The site on this DUF6455 family protein poses a problem of mixed chemistry. Its helices expose aromatic and aliphatic side chains with arginines and a lysine close by, so a binder has to cover oily surface while accommodating positive charge. The structures and binding effects described here are computed, presumably reasonable guesses rather than measurements.

Target sequence: MSSNILHLGDPVTHFWMTRAVARIMGVNLSDAMAEGALSAKAYSDMVTTCRKCPLVAECQHWLATEAVPQNAAFEGCPNRCTLERLQ

Starting minibinder, 91 residues: NNLSKDERIEIRDLFLSVYVEMKRLGGPDGTTITVTVEFKSGREFVLHIFFDDGDVYMLLYDEDDEMVAFLMSDGSVYIFDAELDDFVRVN

This is the structural model for those sequences.
């Protein structure tokens, strides 16, 4: 059921999804921050970007797929470029 | 998302105390807790706590639905600093 009002996706759901997509792509966001490869602002921005994504169901299906290739990217992920840079 | 000095202290103290309790209690992965917190300034913030992969995470959003603080699984706390336009680790 689509919403009749504009709002961003749930913060906790998308915080988890952002981290989960990164894990599949071989990226640990906490390590990237500790190493200085990802700023705290950029990390926060990634969560907000994920909350704006219209492809939640597609992303969740992708995350549940056991046969995802090693270091594969979710094609429609709005954080894809950032995550690929961190690979 | 401009935070006063007193609000920043309140956030840090809130995060550290809640983190200690959540680490002691633990919870099943996927468990979430959401609480509205009123600060001394009268501003309301929404605190999200969740457990993932055996770790605790915390997020704080202001009244404009903007993230103003977060806690990483190692217990580090980051609070937004408008002058730097970045989050600053405070512990």
């Amino acid at each position: 059921m689509s919403s009749n009002i504009l709002h961003l996706g749930d913060p906790v759901t998308h915080f988890w999804m952002t981290r989960a997509v990164a894990r599949i792509m071989g990226v640990n966001l906490s390590d990237a921050m500790a190493e200085g490869a990802l700023s705290a602002k950029a990390y926060s921005d990634m969560v907000t970007t994920c909350r704006k994504c219209p492809l939640v169901a597609e992303c969740q299906h992708w995350l549940a797929t056991e046969a995802v290739p090693q270091n594969a990217a979710f094609e429609g992920c709005p954080n894809r470029c950032t995550l690929e840079r961190l690979q | 998302n401009n935070l006063s000095k007193d609000e920043r202290i309140e956030i840090r103290d809130l995060f550290l105390s809640v983190y200690v309790e959540m680490k002691r209690l633990g919870g099943p992965d996927g468990t979430t807790i959401t609480v509205t917190v009123e600060f001394k300034s009268g501003r309301e913030f929404v605190l999200h706590i969740f457990f993932d992969d055996g770790d605790v995470y915390m997020l704080l959003y202001d009244e404009d639905d903007e993230m103003v603080a977060f806690l990483m699984s190692d217990g580090s706390v980051y609070i937004f600093d408008a002058e730097l336009d970045d989050f600053v680790r405070v512990n």

The binder meets the helices with a sheet. Its second and third strands lie against target P11, V12, F15, W16 and R19, and its later strands cover target M33, A40, K41, Y43 and S44. Every swap is in the binder, and each design is built on and compared with the best design so far, initially the starting sequence.

D86Q changes a sixth-strand aspartate that hydrogen bonds to the backbone of target K41. Binding is predicted to be diminished by it. The glutamine only grazes K41, and the loss of the hydrogen bond, or of a negative charge near the lysine, may be the cause.

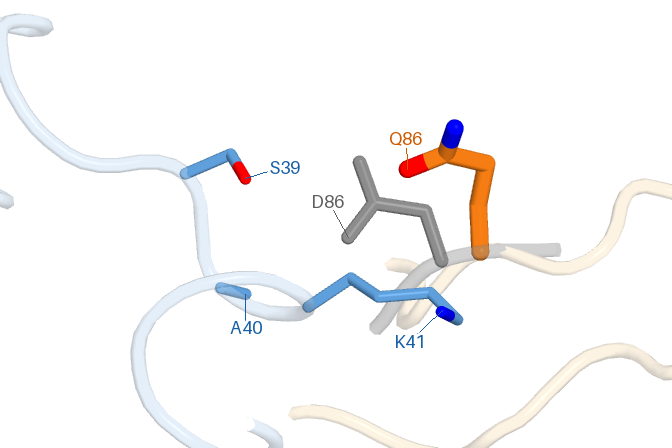
D86Q beside target S39, A40 and K41, with the old side chain gray, the new one orange and target residues blue. The close-ups each come from a single predicted structure, whose polar contacts are dashed; the text counts only contacts that most of the models share.

Y61K replaces a third-strand tyrosine resting on target P11. The predicted change in binding is a large decrease. The lysine still reaches P11 and forms a salt bridge with target D10, but binder D65 moves close to that like-charged aspartate and cedes its bridge with target R51 to binder E66. Packing on target V47 and A40 also suffers. A flat ring probably seats the proline better than a flexible, charged chain.

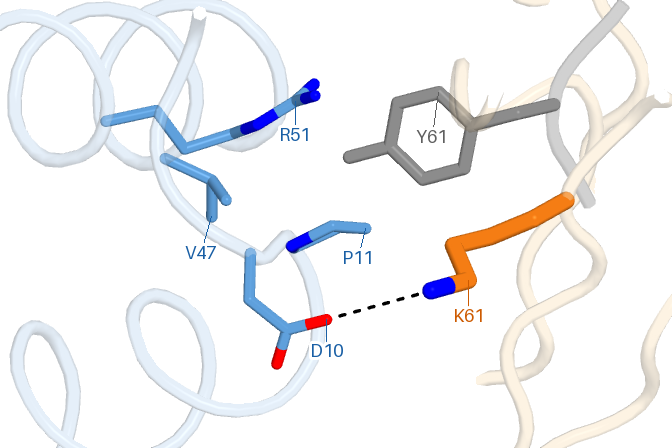
Y61K with target D10, P11, V47 and R51.

F50I/Y61R/F80I removes aromatic rings from target V12 and F15, from P11 and from K41, respectively. With these swaps, modelled binding appears greatly diminished. I50 shifts to target F15 and W16, R61 stays on P11, and I80 has no lasting contact. The blame cannot be divided, though the result resembles that of lysine at 61.

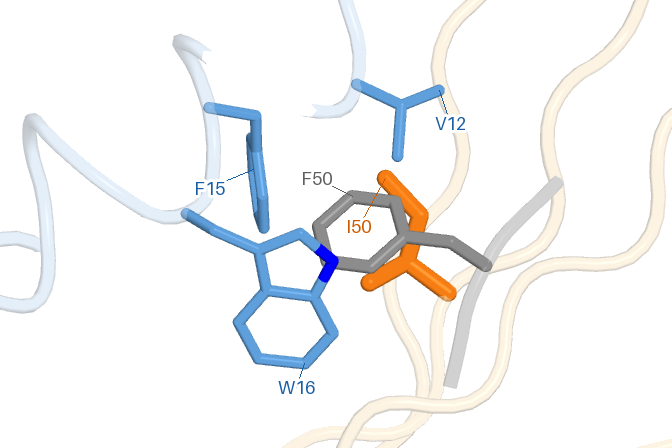
F50I with target V12, F15 and W16.

In Y57F/F70E/D86E, the original Y57 lies on target F15 and R19 and hydrogen bonds to the arginine, F70 covers target M33, A40 and Y43, and D86 holds the K41 backbone. These swaps are expected to render the binder far less potent. F57 keeps the packing without the hydrogen bond, while both glutamates merely brush the target. Putting charge against the nonpolar patch is a plausible cost, though not one isolated here.

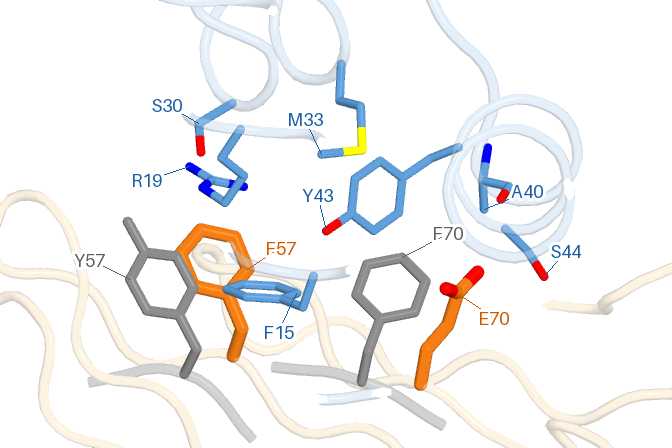
Y57F and F70E with target F15, R19, M33, A40 and Y43.

M67E/F70N/F87N alters a loop methionine on target S44 and V47, the ring over M33, A40 and Y43, and a sixth-strand ring on A40, K41 and S44. Binding is predicted to weaken. E67 hydrogen bonds to S44, N70 hardly engages, and N87 retains only K41. Polar contacts appear elsewhere, including a salt bridge from binder D53 to target R19, but they seem not to repay the lost hydrophobic cover.

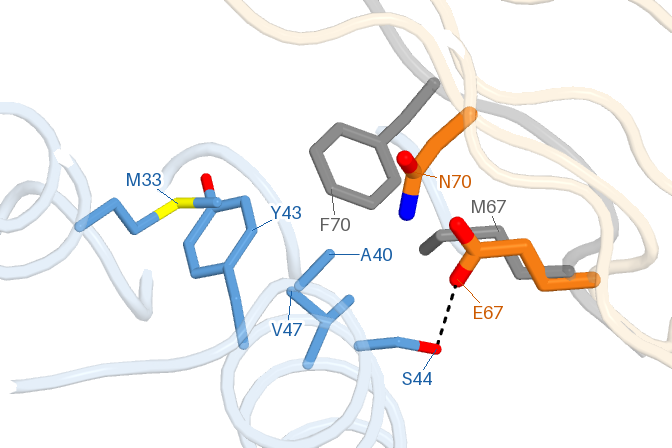
F70N and M67E with target M33, A40, Y43, S44 and V47.

F70E alone changes the fourth-strand ring on target M33, A40 and Y43. The computed effect on binding is a decrease. The glutamate packs only against A40, and binder M72, Y78 and F80 each lose some contact, suggesting that the ring helps seat its neighbours. The drop is smaller than for Y57F/F70E/D86E, so the other swaps there probably added harm.

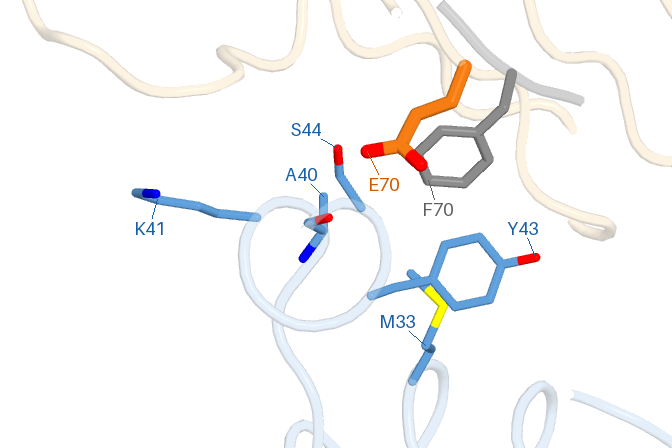
F70E with target M33, A40, K41, Y43 and S44.

F87V shrinks the side chain spanning target A40, K41 and S44. In its presence, modelled binding appears diminished. Valine keeps A40 and K41 but misses S44, while binder F70 leaves target M33 and binder F80 and D86 lose their hold on K41. This position seems to need reach as well as hydrophobicity.

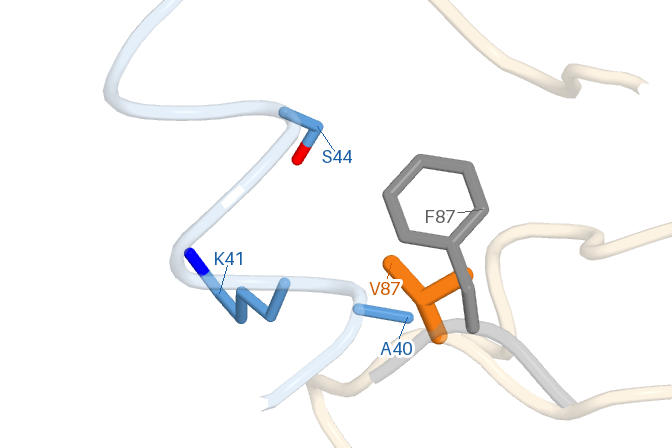
F87V with target A40, K41 and S44.

T32S/Y57W/Y78L changes a first-strand threonine on target V12, the tyrosine on F15 and R19, and a fifth-strand tyrosine on M33 and A40. The combination is predicted to make the binder more potent, and it becomes the best design so far. W57 leaves R19 and stretches across target F15, S30, M33 and Y43, while S32 and L78 make only glancing contact. Binder M72 loses S30 and Y43, and D86 loses its hydrogen bond. The indole's broad coverage could explain the gain, but no swap can be credited individually.

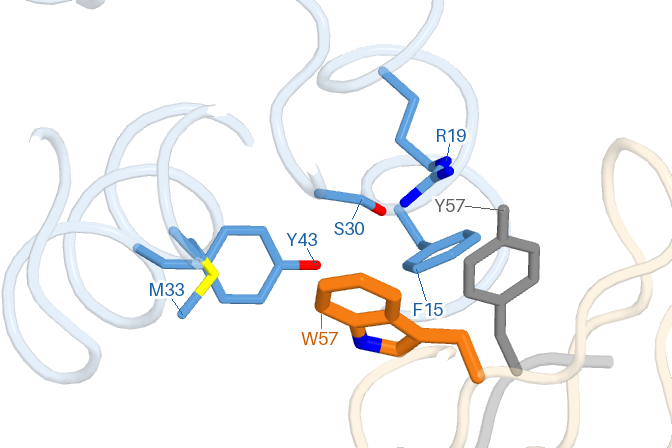
Y57W with target F15, R19, S30, M33 and Y43.

D86F replaces an aspartate that now only skims target K41. Binding is predicted to be reduced by it. The phenylalanine finds no steady partner. With the hydrogen bond already gone, the contacts explain little, though the aspartate may still attract the lysine at a distance.

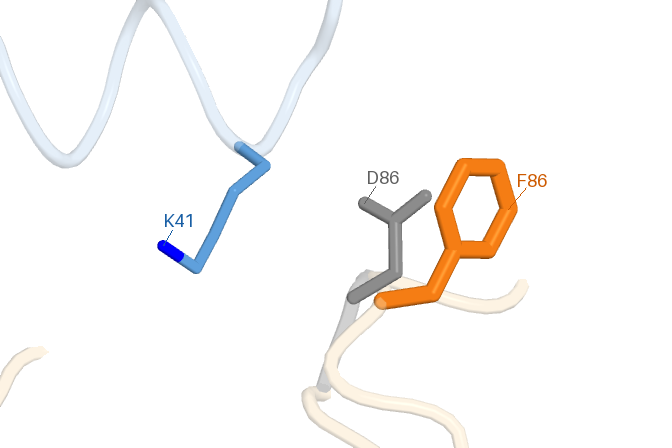
D86F near target K41.

W57I exchanges the indole lying across target F15, S30, M33 and Y43 for a compact, branched side chain. The predicted change in binding is an increase, and the swap is carried forward. Isoleucine touches only F15, and binder D52 gains packing against target R19. Broad coverage from 57 thus appears unnecessary, and a smaller hydrophobe may let the surrounding sheet settle better.

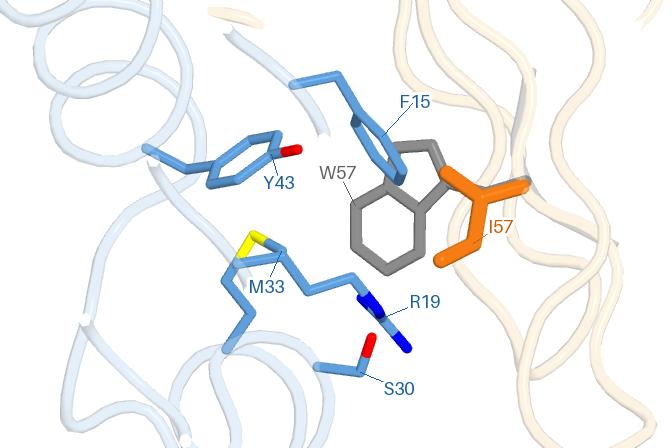
W57I with target F15, R19, S30, M33 and Y43.

D65L changes the loop aspartate paired with target R51. With leucine there, modelled binding appears weaker. A backbone hydrogen bond to R51 takes the place of the salt bridge, and is probably a poor substitute for opposite charge at this edge of the site.

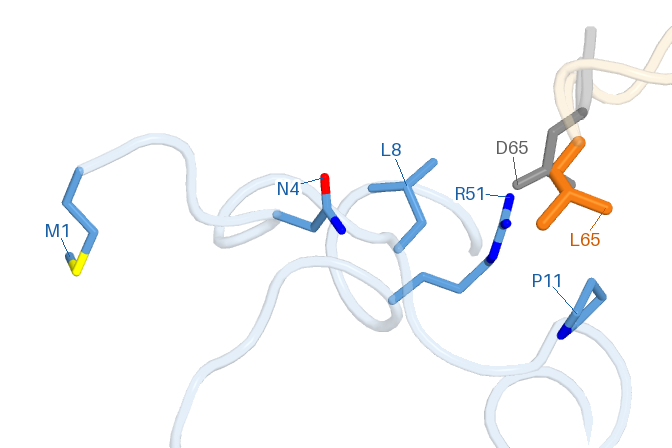
D65L with target L8, P11 and R51.

F50W/I57H/E63A alters the ring now on target V12, F15 and W16, the isoleucine on F15, and a loop glutamate with no stable contact. These swaps are expected to leave the binder much less potent. W50 misses W16, H57 scarcely meets F15, and A63 remains out of contact. Despite some gains at target P11 and K41, binder D52 loses its packing on target W16 and R19 and its salt bridge with R23. Extra bulk at 50 or polarity at 57 could be responsible.

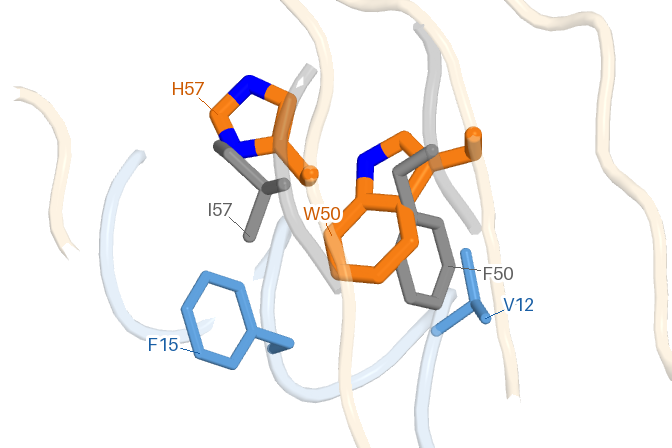
F50W and I57H with target V12 and F15, the old binder laid onto the new pose.

D85N neutralizes a sixth-strand aspartate at the fringe of target K41. Binding is predicted to be essentially unaffected, and the swap is not kept. Asparagine makes the same faint contact, so this particular charge seems dispensable.

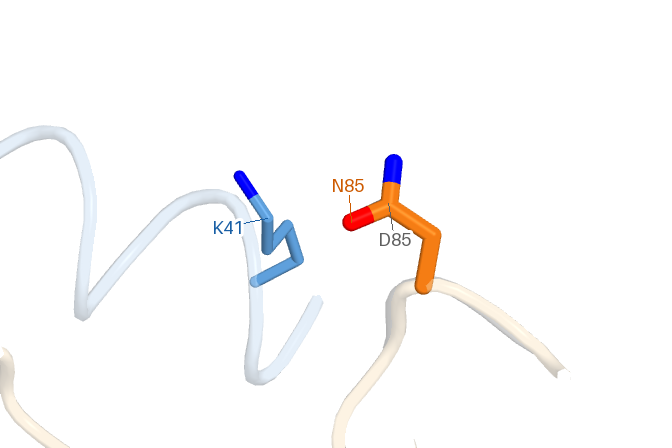
D85N near target K41.

D86L changes the adjacent aspartate, also in faint contact with target K41. The computed effect on binding is a decrease. Leucine makes no lasting contact, and binder L59 comes away from target F15. As with phenylalanine, the cost may lie in trading a charge near K41 for a hydrophobe with nothing to cover.

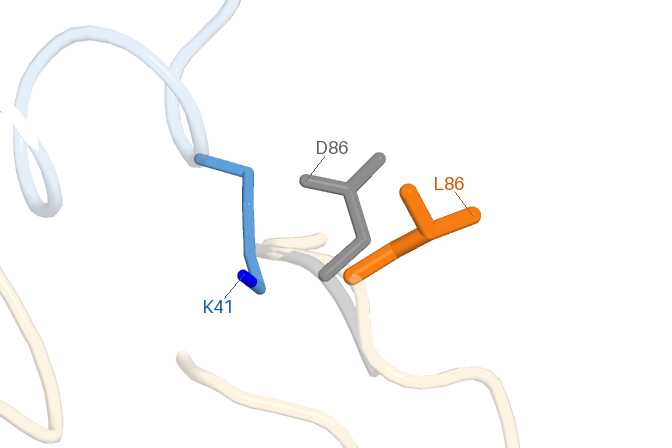
D86L near target K41.

L78Y restores the starting tyrosine where leucine now rests on target A40. In its presence, modelled binding appears enhanced, and this becomes the best design so far. The ring reaches both M33 and A40, and binder D55 gains a salt bridge with target R19. Tyrosine's longer reach likely suits this patch, which hints that the earlier triple swap gained in spite of Y78L.

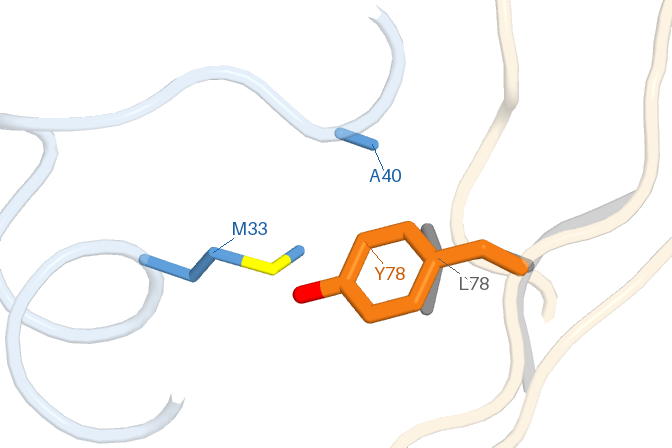
L78Y with target M33 and A40.

S73G removes a loop hydroxyl that hydrogen bonds to target S30. The swap is expected to leave the binder about equally potent, and serine stays. Glycine only brushes S30, suggesting that the bond is worth little, perhaps because water can replace it.

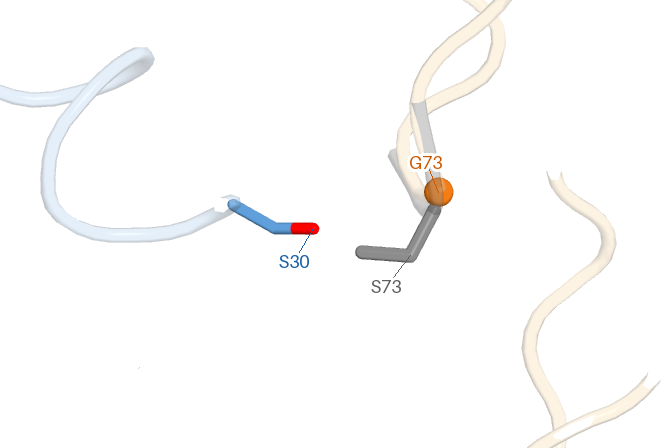
S73G near target S30.

The best design overall is the one obtained with L78Y, which differs from the start only by T32S/Y57I. It is predicted to bind far better than the start, and its modelled interface is a confident one.

Final sequence: NNLSKDERIEIRDLFLSVYVEMKRLGGPDGTSITVTVEFKSGREFVLHIFFDDGDVIMLLYDEDDEMVAFLMSDGSVYIFDAELDDFVRVN

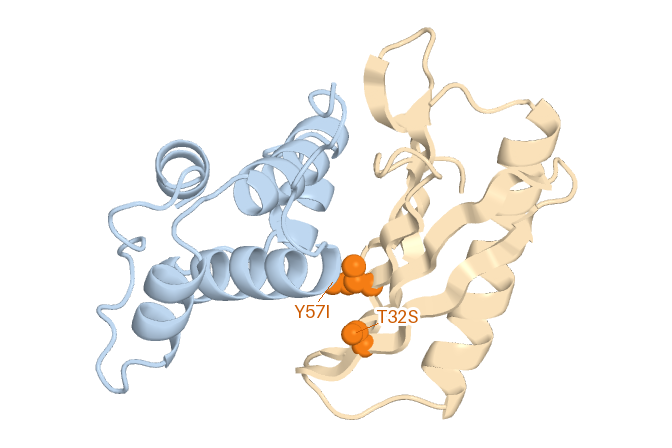
The whole final complex, with the target pale blue, the binder pale orange and the side chains that differ from the start as orange spheres.

For this target, the predictions favor hydrophobic cover fitted to each patch. Binder F70, Y78 and F87 supply large rings over target M33, A40, K41, Y43 and S44, supported by M67 and M72, and Y61 supplies a ring for target P11. Over target F15, position 57 does better with isoleucine than with tryptophan, alongside binder F50 and L59, although F50 was never varied alone. Around this cover, the predictions favor acids facing the target's arginines: D65 at R51 and, on the evidence of contacts alone, D52 and D55 at R19, with D52 also reaching R23. Aspartate is preferred at 86 despite its slight contact, while 73 and 85 tolerate the swaps tried, and the contribution of S32 is unresolved. The changes to avoid are positive charge at 61, polar side chains at 70, smaller ones at 78 or 87, and hydrophobes in place of the aspartates at 65 and 86.